Substitutions in a nanobody against a Shewanella DUF2384 protein

The target is a DUF2384 domain-containing protein from Shewanella, and the sequence used here may be a single domain of it.

Target sequence: MCDGLELQRVLGLYYSKEEVIYVSSLLISWSSNSQEALNWLNKPIPAFEHMTAIEACEKGLSEHILTYLKQIENGGYA

Starting nanobody (VHH, 126 residues): DVQLVESGGGLVQAGGSLRLSCAASGFTFGDALMYWGRQAPGKGREWVSGIDSDGSNTAYASSVKGRFTISRDNAKNTLYLQMNNLKPEDTALYYCVKVEDISRRELMAGRSRAYWGQGTQVTVSS

Co-folded model of the target and the binder:
Amino acid sequence: MCDGLELQRVLGLYYSKEEVIYVSSLLISWSSNSQEALNWLNKPIPAFEHMTAIEACEKGLSEHILTYLKQIENGGYA
Amino acid sequence: DVQLVESGGGLVQAGGSLRLSCAASGFTFGDALMYWGRQAPGKGREWVSGIDSDGSNTAYASSVKGRFTISRDNAKNTLYLQMNNLKPEDTALYYCVKVEDISRRELMAGRSRAYWGQGTQVTVSS
């Protein structure tokens, strides 16, 4: 419960309200709960030169993180 | 085998322009998410710009936005980076990257792989 609020608060630093809903819903569904979704935001992502999602967003890459997640959702593999 | 061969680097004065190319083979280029990375002397790797498979979505690191333009020509299996208004801090080895497709489970576990080329050197003098 508190983890869900923290997840939305952190994402809200970089995304619109609609984007926060979309991203949080994906990460929670892919990981089973808000805490694991929040944990993922701090895991290095090899596709982003091992930046975490938070680091990438701080460097102005929030839109590309969003595009990457959309590609994964839509089966963004060959 | 995946091969990525960068070209177009060189020595250029501040304010100048260069166009980098990345010739890709060994995979279906038109299905792949691609990006440019760079590594400056004494620093870690830096993500620079990415482009989705059909080129409709692009993204840029804040340090290069407005100056660099990523593009792709899927008919020629080639990725491009147009670099304008170059600055000394843009000095780096530039390499293109093909991101390996991964599952949702792999993403959440923090696993993925990428293929990159040898790079092309860009040196910007003051």
């Amino acid at each position: 419960m508190c983890d869900g609020l923290e997840l939305q608060r952190v994402l809200g630093l970089y995304y619109s309200k609609e984007e926060v809903i979309y991203v949080s819903s994906l990460l929670i569904s892919w990981s089973s709960n808000s805490q694991e979704a929040l944990n993922w935001l701090n895991k290095p992502i090899p596709a982003f030169e091992h930046m975490t999602a938070i680091e990438a967003c701080e460097k102005g890459l929030s839109e590309h993180i969003l595009t990457y997640l959309k590609q994964i959702e839509n089966g963004g593999y060959a | 085998d995946v091969q990525l061969v960068e070209s177009g680097g060189g020595l250029v004065q501040a304010g100048g322009s260069l166009r980098l190319s990345c010739a890709a083979s060994g995979f279906t280029f038109g299905d792949a998410l691609m990006y440019w990375g760079r590594q400056a002397p004494g620093k870690g790797r830096e993500w620079v710009s990415g482009i989705d498979s059909d080129g409709s979505n692009t993204a840029y690191a804040s340090s290069v936005k407005g100056r660099f333009t990523i593009s792709r020509d899927n008919a020629k299996n080639t990725l491009y980076l147009q670099m304008n208004n170059l600055k000394p801090e843009d000095t780096a080895l530039y390499y293109c990257v093909k991101v390996e497709d991964i599952s949702r489970r792999e993403l959440m576990a923090g696993r993925s792989r990428a293929y990159w080329g040898q790079g092309t050197q860009v040196t910007v003098s003051s």

The site on the target combines helices and loops. One helical stretch carries E63, H64, T67, Y68, K70, Q71 and I72, and is followed by a loop with G76 and Y77. W30 and W40 also lie in helices, while K43, P46, A47, F48 and E49 belong to a loop region. Both chains are numbered sequentially, with no antibody numbering scheme.

All structures and binding outcomes here are model predictions, and experiments might show otherwise. Each trial is compared with the working design, the best one up to that point. At first this is the starting nanobody, which cannot be placed on the target with confidence.

1. L33->Y/L107->R/S112->R: a worse binder, by prediction. CDR1 gains an aromatic ring, and CDR3 gains two long, positively charged side chains, one at the cost of a hydrophobic leucine. Neither design has a reliable pose, so no contact explains the decline, and it cannot be assigned to any one substitution.

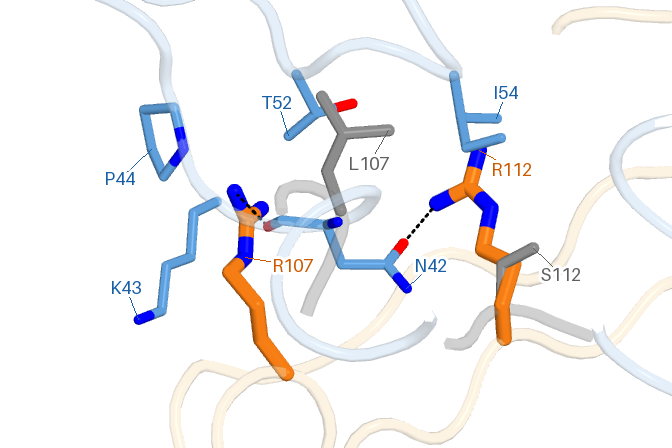
Binder substitutions L107->R/S112->R near target K43, P44 and I54, with the old binder laid onto the new pose, old side chains in gray, new ones in orange and target residues in blue. Each close-up shows one of several predicted models, with close polar atoms joined by dashes; some don't hold up in repeat predictions, and the text doesn't count them.

2. D31->I/Y35->A/D101->F is predicted, relative to the working design, to be detrimental to binding the target. Aspartates in CDR1 and CDR3 become hydrophobic, while binder position 35 loses its ring. The placement remains uncertain, so there is no structural account of the loss.

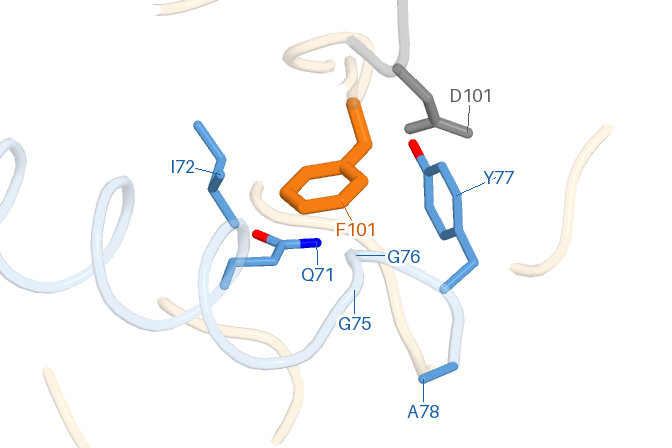
Binder substitution D101->F with target Q71, I72, G76 and Y77.

3. L33->I/V99->L/L107->N in the binder produces looser predicted binding than the working design. The first two substitutions reshape aliphatic side chains in CDR1 and CDR3, and the third makes a CDR3 leucine polar. That is the largest chemical change, but without a dependable pose or a separate test it cannot take the blame.

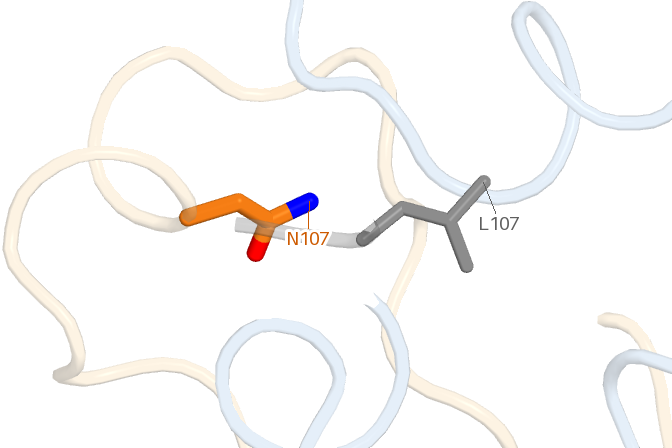
Binder substitution L107->N, with the old binder laid onto the new pose and no target residue near enough to draw.

4. With N57->D under evaluation, the result is modelled as a looser binder than the working design. This CDR2 substitution keeps the side chain's size and adds a negative charge. The charge may be unwelcome, though neither model is settled enough to show why.

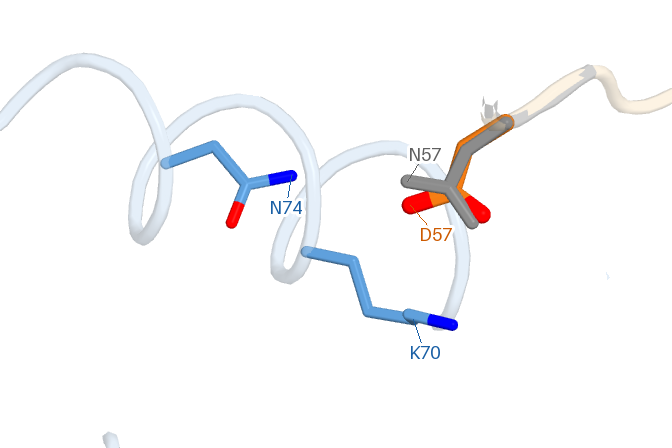
Binder substitution N57->D near target K70 and N74, with the old binder laid onto the new pose.

5. R113->S: a worse binder in the computed comparison. CDR3 trades a long cationic side chain for a small hydroxyl, and the nanobody still finds no definite position on the target. Removing this arginine is unfavorable by itself in the starting sequence, for reasons the structures leave open.

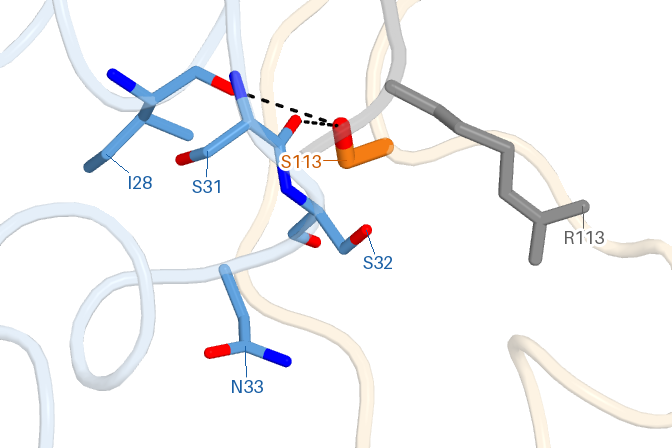
Binder substitution R113->S near target I28, S31 and N33, with the old binder laid onto the new pose.

6. D31->G/Y35->N/D101->A is expected to be detrimental to binding, relative to the working design. The binder positions of trial 2 now all receive smaller side chains, again without a trustworthy pose. Both trials remove the same aspartates and tyrosine, so neither separates their effects.

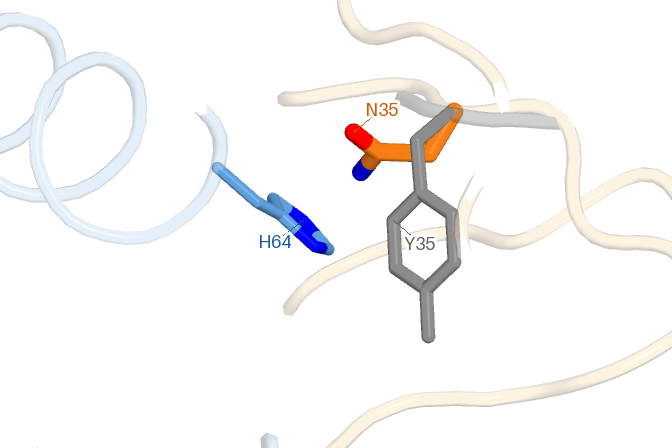
Binder substitution Y35->N near target H64, with the old binder laid onto the new pose.

7. D52->A/D101->P/A109->S, when compared with the working design, produces about equivalent predicted binding. A pose does emerge, but the new residues make only glancing contacts: binder A52 in CDR2 with target H64, P101 in CDR3 with target Y68, Q71, I72 and Y77, and S109 with target K43. Such light contact may bury too little surface to help. The starting nanobody remains the working design.

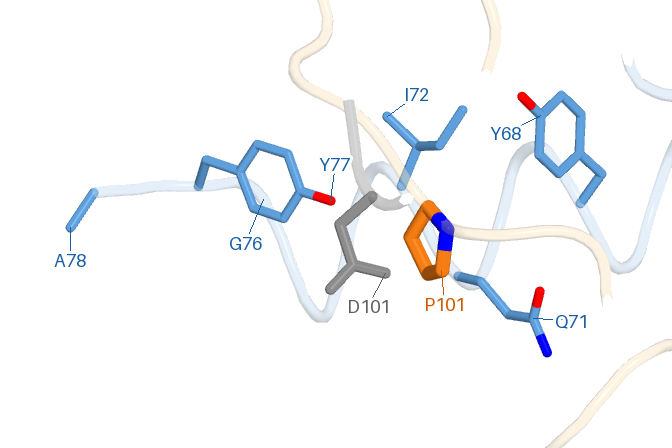
Binder substitution D101->P with target Y68, Q71, I72 and Y77.

8. The substitution evaluated is R111->L, and the result is a looser predicted binder than the working design. A charged CDR3 residue becomes hydrophobic. With no credible placement before or after, contacts offer no explanation.

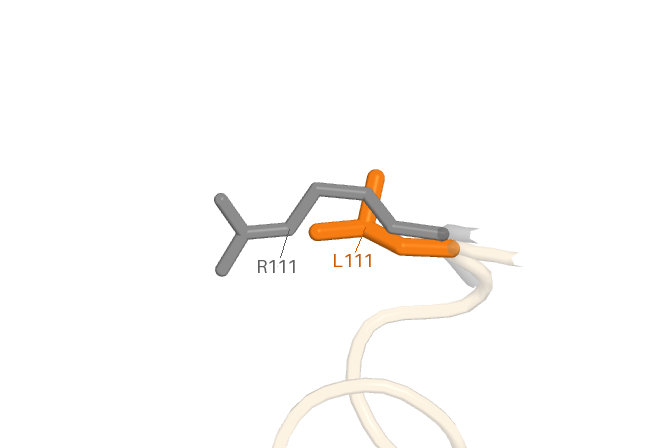
Binder substitution R111->L, with no target residue near enough to draw.

9. D31->E/L33->F/L107->I: a worse binder, as modelled. Each residue keeps its broad character, with a longer acid and a larger hydrophobe in CDR1 and a differently branched one in CDR3. The pose stays unresolved, as does the cause of the decline.

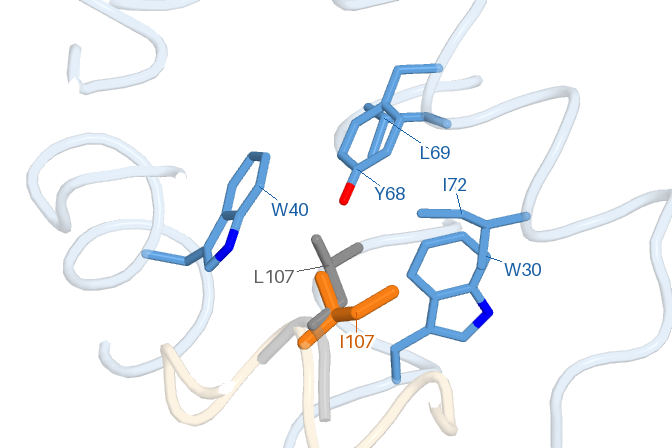
Binder substitution L107->I with target W30, W40, Y68 and I72.

10. D101->V/S112->G/R113->S is predicted, relative to the working design, to be strongly beneficial for binding the target. The nanobody now adopts a confident pose. In CDR3, V101 rests against target Q71 and I72, while G112 grazes target P46 and S113 grazes target P46 and A47. Valine plausibly suits the nonpolar I72 better than aspartate, whose charge is costly to bury, and the smaller residues at 112 and 113 may let CDR3 approach the target loop. The credit belongs to the set, since R113->S alone is unfavorable in trial 5 and other nonpolar residues at 101 bring no gain in their combinations. All three substitutions enter the working design.

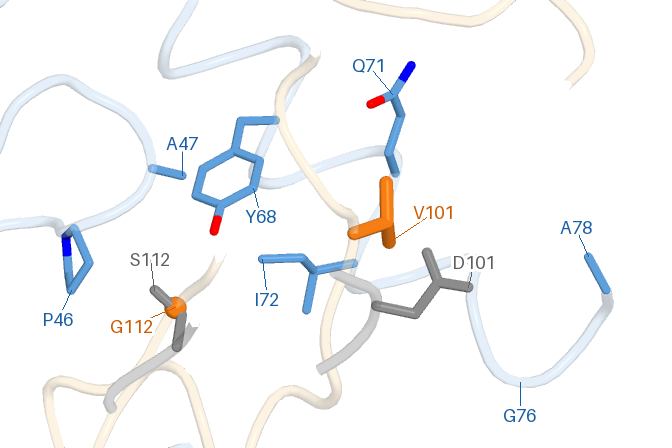
Binder substitutions D101->V/S112->G with target P46, A47, Q71 and I72.

11. D31->E/L33->G/G112->S produces much looser computed binding than the working design, and the pose is no longer reliable. Beforehand, the backbone of binder D31 hydrogen-bonds to target Q71, and binder L33 lies against target H64, T67 and Y68. Glutamate could in principle keep a backbone bond, but glycine cannot supply the leucine's packing. Serine at 112 also restores a side chain beside target P46. Either of these last changes could be responsible, and the trial does not separate them.

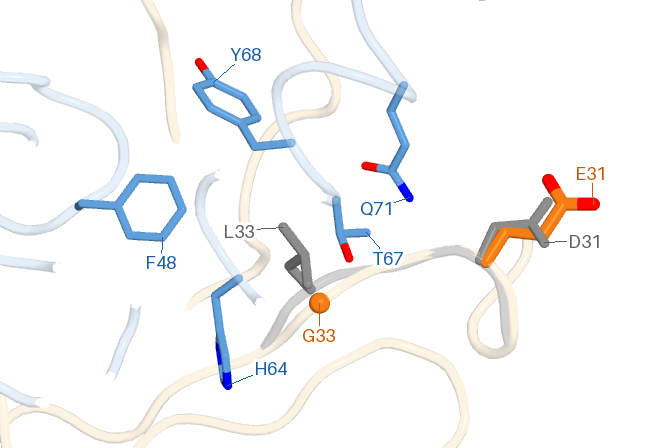
Binder substitutions D31->E/L33->G near target H64, T67, Y68 and Q71, with the variant laid onto the earlier design's pose.

12. With D52->N/I102->E/G112->L under evaluation, the result is expected to be a far looser binder than the working design. The old contacts are all light: binder D52 with target H64, I102 with target Y68 and I72, and G112 with target P46. The variant cannot be placed with confidence. A charge beside the hydrophobic Y68 and I72 is one plausible cause, and added bulk beside P46 is another.

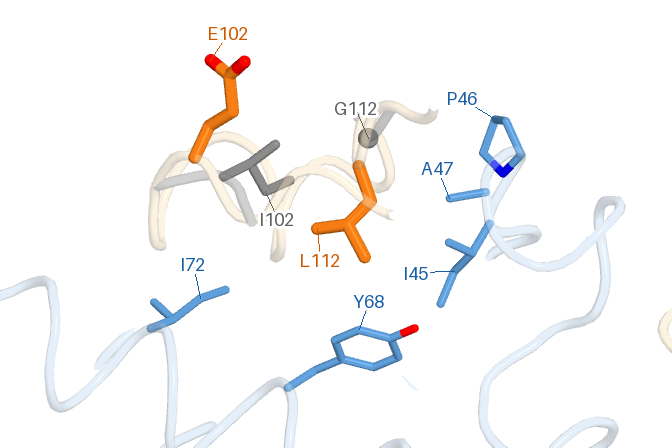
Binder substitutions I102->E/G112->L with target P46, A47, Y68 and I72.

13. S113->A: essentially no change in predicted binding. Binder S113 only brushes target P46 and A47, and alanine keeps a faint contact with A47. The hydroxyl therefore seems to contribute little. The working design retains serine.

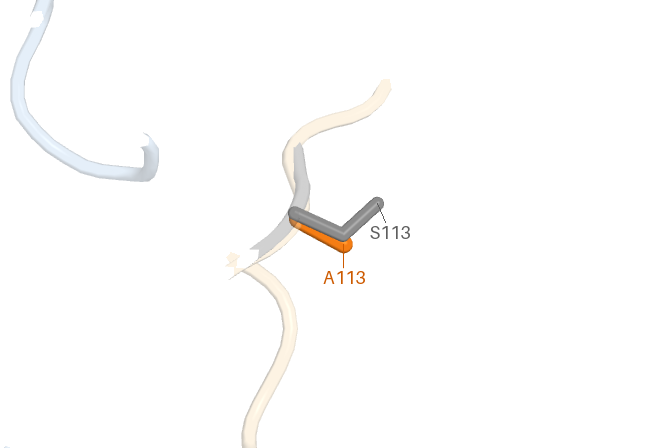
Binder substitution S113->A, with no target residue near enough to draw.

14. M108->F is computed to be detrimental to binding, relative to the working design. Binder M108 in CDR3 nestles against target L27, W30 and W40, with a backbone hydrogen bond to target K43. Phenylalanine keeps all of this and also reaches target S31, but the neighboring binder L107 loses its backbone hydrogen bond to W40. The rigid ring may displace the loop where flexible methionine adapts, so broader side-chain contact need not mean a better fit. Methionine stays.

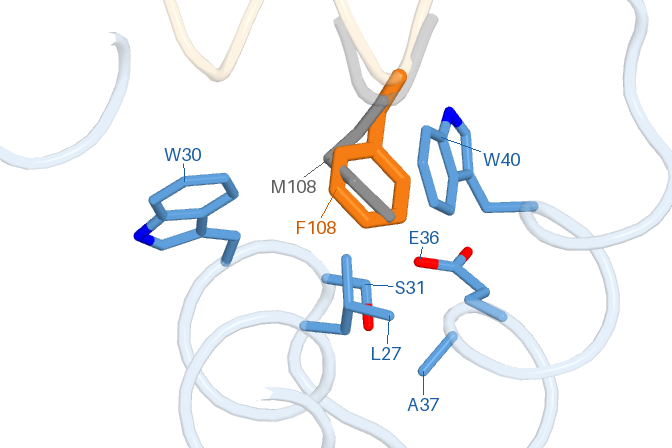
Binder substitution M108->F with target L27, W30, S31 and W40.

15. D52->T in the binder, when compared with the working design, produces tighter predicted binding. The CDR2 aspartate hardly reaches target H64, whereas threonine packs against it. Binder N57 also gains packing and a hydrogen bond with the same histidine. A neutral, branched side chain with a methyl group probably lies against the ring more easily than a strongly hydrated carboxylate. The gain is attributable to this single substitution, and T52 is carried forward.

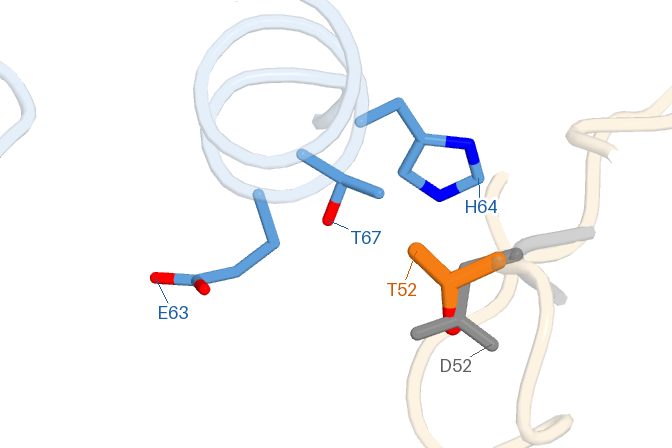
Binder substitution D52->T with target E63, H64 and T67.

16. The set evaluated is Y35->W/S53->G/S103->N, and the result is modelled as a tighter binder than the working design. Binder Y35 in CDR1 contacts target E49 and hydrogen-bonds to both E49 and the A47 backbone; tryptophan exchanges these for packing against target A47 and F48. In CDR2, S53 only skims target T67 and Q71, whereas G53 makes a backbone hydrogen bond to Q71. In CDR3, the slight contact of S103 with target I72 gives way to N103 lying against target Y77. The pose also shifts: binder L33 leaves target H64 and T67 for Q71, and framework W47 leaves target K59 and gains F48 and H64. Better burial of F48 may outweigh the lost hydrogen bonds, but no substitution is isolated. All three join the working design.

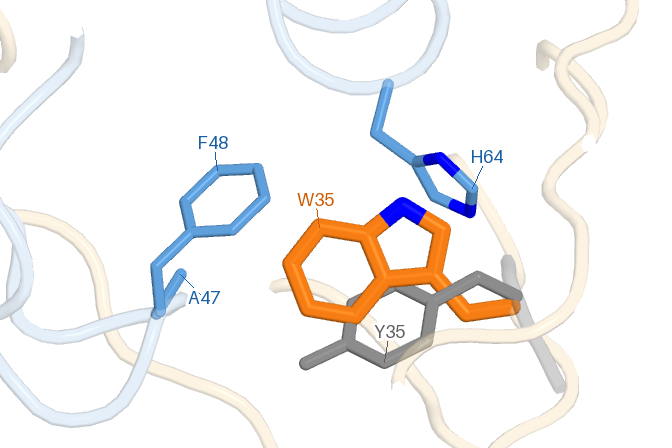
Binder substitution Y35->W near target A47, F48 and H64, with the old binder laid onto the new pose.

17. N57->L/A59->P/G110->Y: a worse binder, by prediction. In the shifted pose, binder N57 hydrogen-bonds to target K70; leucine lies against K70 and T67 but cannot form that bond. Binder P59 adds target T67 to the alanine's contacts with E63 and H64. In CDR3, Y110 presses on target W40 and K43, where glycine only grazes K43, P44 and P46. Meanwhile, backbone hydrogen bonds disappear between binder Y60 and target E63, and between binder M108 and target K43. The added packing apparently does not repay the lost polar contacts, and the set is dropped.

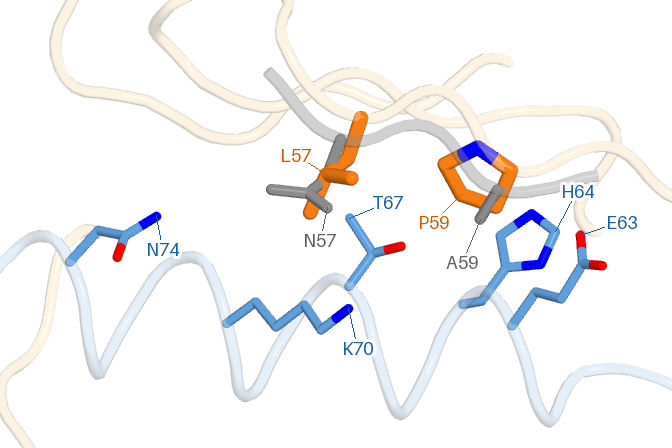
Binder substitutions N57->L/A59->P with target E63, H64, T67 and K70.

18. L107->F is expected, relative to the working design, to be about neutral for binding the target. Binder L107 sits among target W30, W40, Y68 and I72, with a backbone hydrogen bond to W40. Phenylalanine keeps that packing and adds target L69, but loses the bond. Elsewhere, binder R104 gains a hydrogen bond to the backbone of target E73, while binder W47 and N103 lose their packing with target H64 and Y77, respectively. The hydrophobic patch seems to accept a ring, with gains and losses roughly cancelling. Leucine is retained.

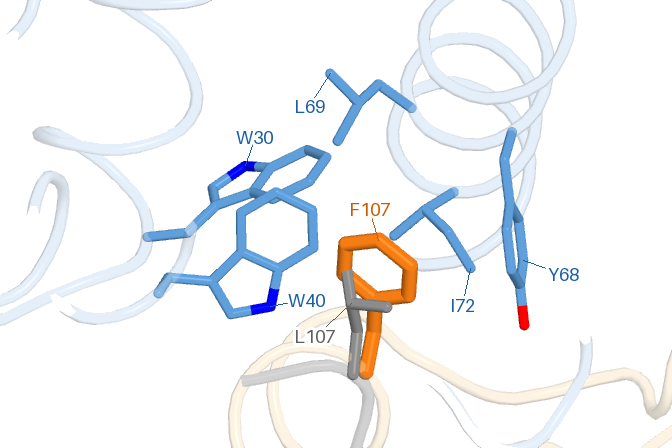
Binder substitution L107->F with target W30, W40, Y68, L69 and I72.

19. G112->F produces far looser predicted binding than the working design. Binder G112 forms a main-chain hydrogen bond with the backbone of target A47, and with phenylalanine the nanobody has no dependable pose. So close an approach probably leaves little room for a side chain, or requires a backbone shape that favors glycine. This agrees with trials 11 and 12, where serine and leucine at 112 accompany large losses, and here the position is tested alone.

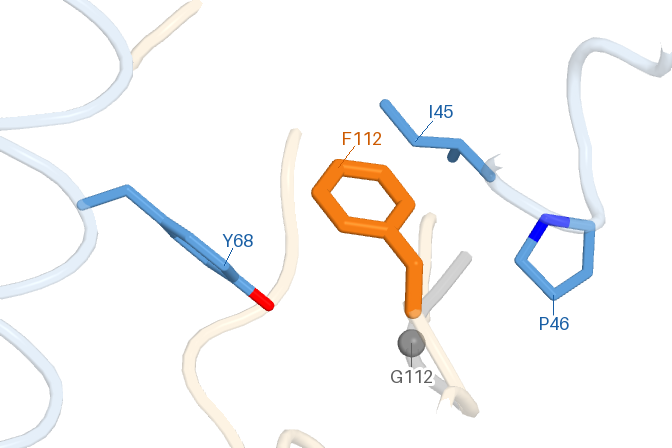
Binder substitution G112->F with target I45, P46 and Y68.

The best design overall is the working design from trial 16, which carries Y35->W/D52->T/S53->G/D101->V/S103->N/S112->G/R113->S. It is predicted to bind far better than the starting nanobody, and its interface is modelled with confidence.

Final sequence: DVQLVESGGGLVQAGGSLRLSCAASGFTFGDALMWWGRQAPGKGREWVSGITGDGSNTAYASSVKGRFTISRDNAKNTLYLQMNNLKPEDTALYYCVKVEVINRRELMAGRGSAYWGQGTQVTVSS

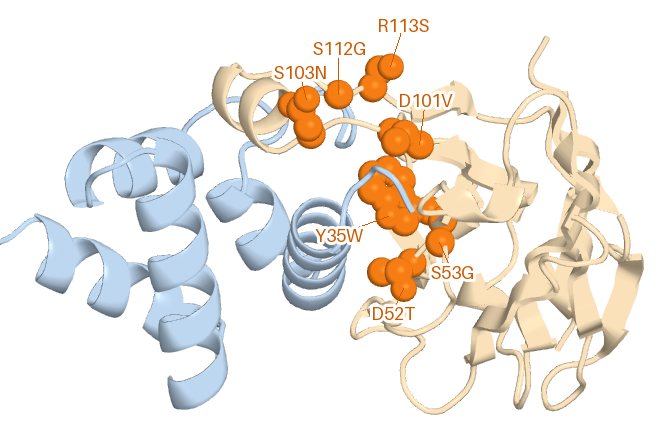
The whole final complex, with the target in pale blue, the binder in pale orange and the side chains that differ from the start as orange spheres.

The predictions favor a binder whose CDR3 covers the target's hydrophobic surface while keeping its own backbone within hydrogen-bonding reach. Binder L107 lies among target W30, W40, Y68 and I72, and M108 against W30, S31 and W40, with their backbones bonded to W40 and K43, respectively. Leucine and phenylalanine serve about equally at 107, while methionine is preferred to phenylalanine at 108. Aliphatic V99, V101 and I102 meet target Y68, G76 and I72, and N103 reaches Y77. The clearest preference is for glycine at 112, against the backbone of target A47. Position 113 accepts either serine or alanine.

Outside CDR3, the favored design covers target F48 with the aromatic W35 and framework W47, and sets the hydrophobic L33 against target Y68 and Q71. Threonine is preferred to aspartate at binder position 52, and in the final pose it also meets Q71, which hydrogen-bonds to the backbones of binder D31 and G53. Polar partners complete the interface: binder N57 with target K70, the Y60 backbone with target E63, and salt bridges from framework R45 to target E49 and from K65 to target E63. The framework contacts are untested by substitution, and W35, G53, V101 and N103 are supported only as members of sets.

The predictions argue most strongly against replacing G112. On the weaker evidence of combined substitutions, they also discourage stripping the side chain from binder position 33, placing an acid at 102, and adding hydrophobic bulk at the expense of hydrogen bonds to target K43, E63 and K70.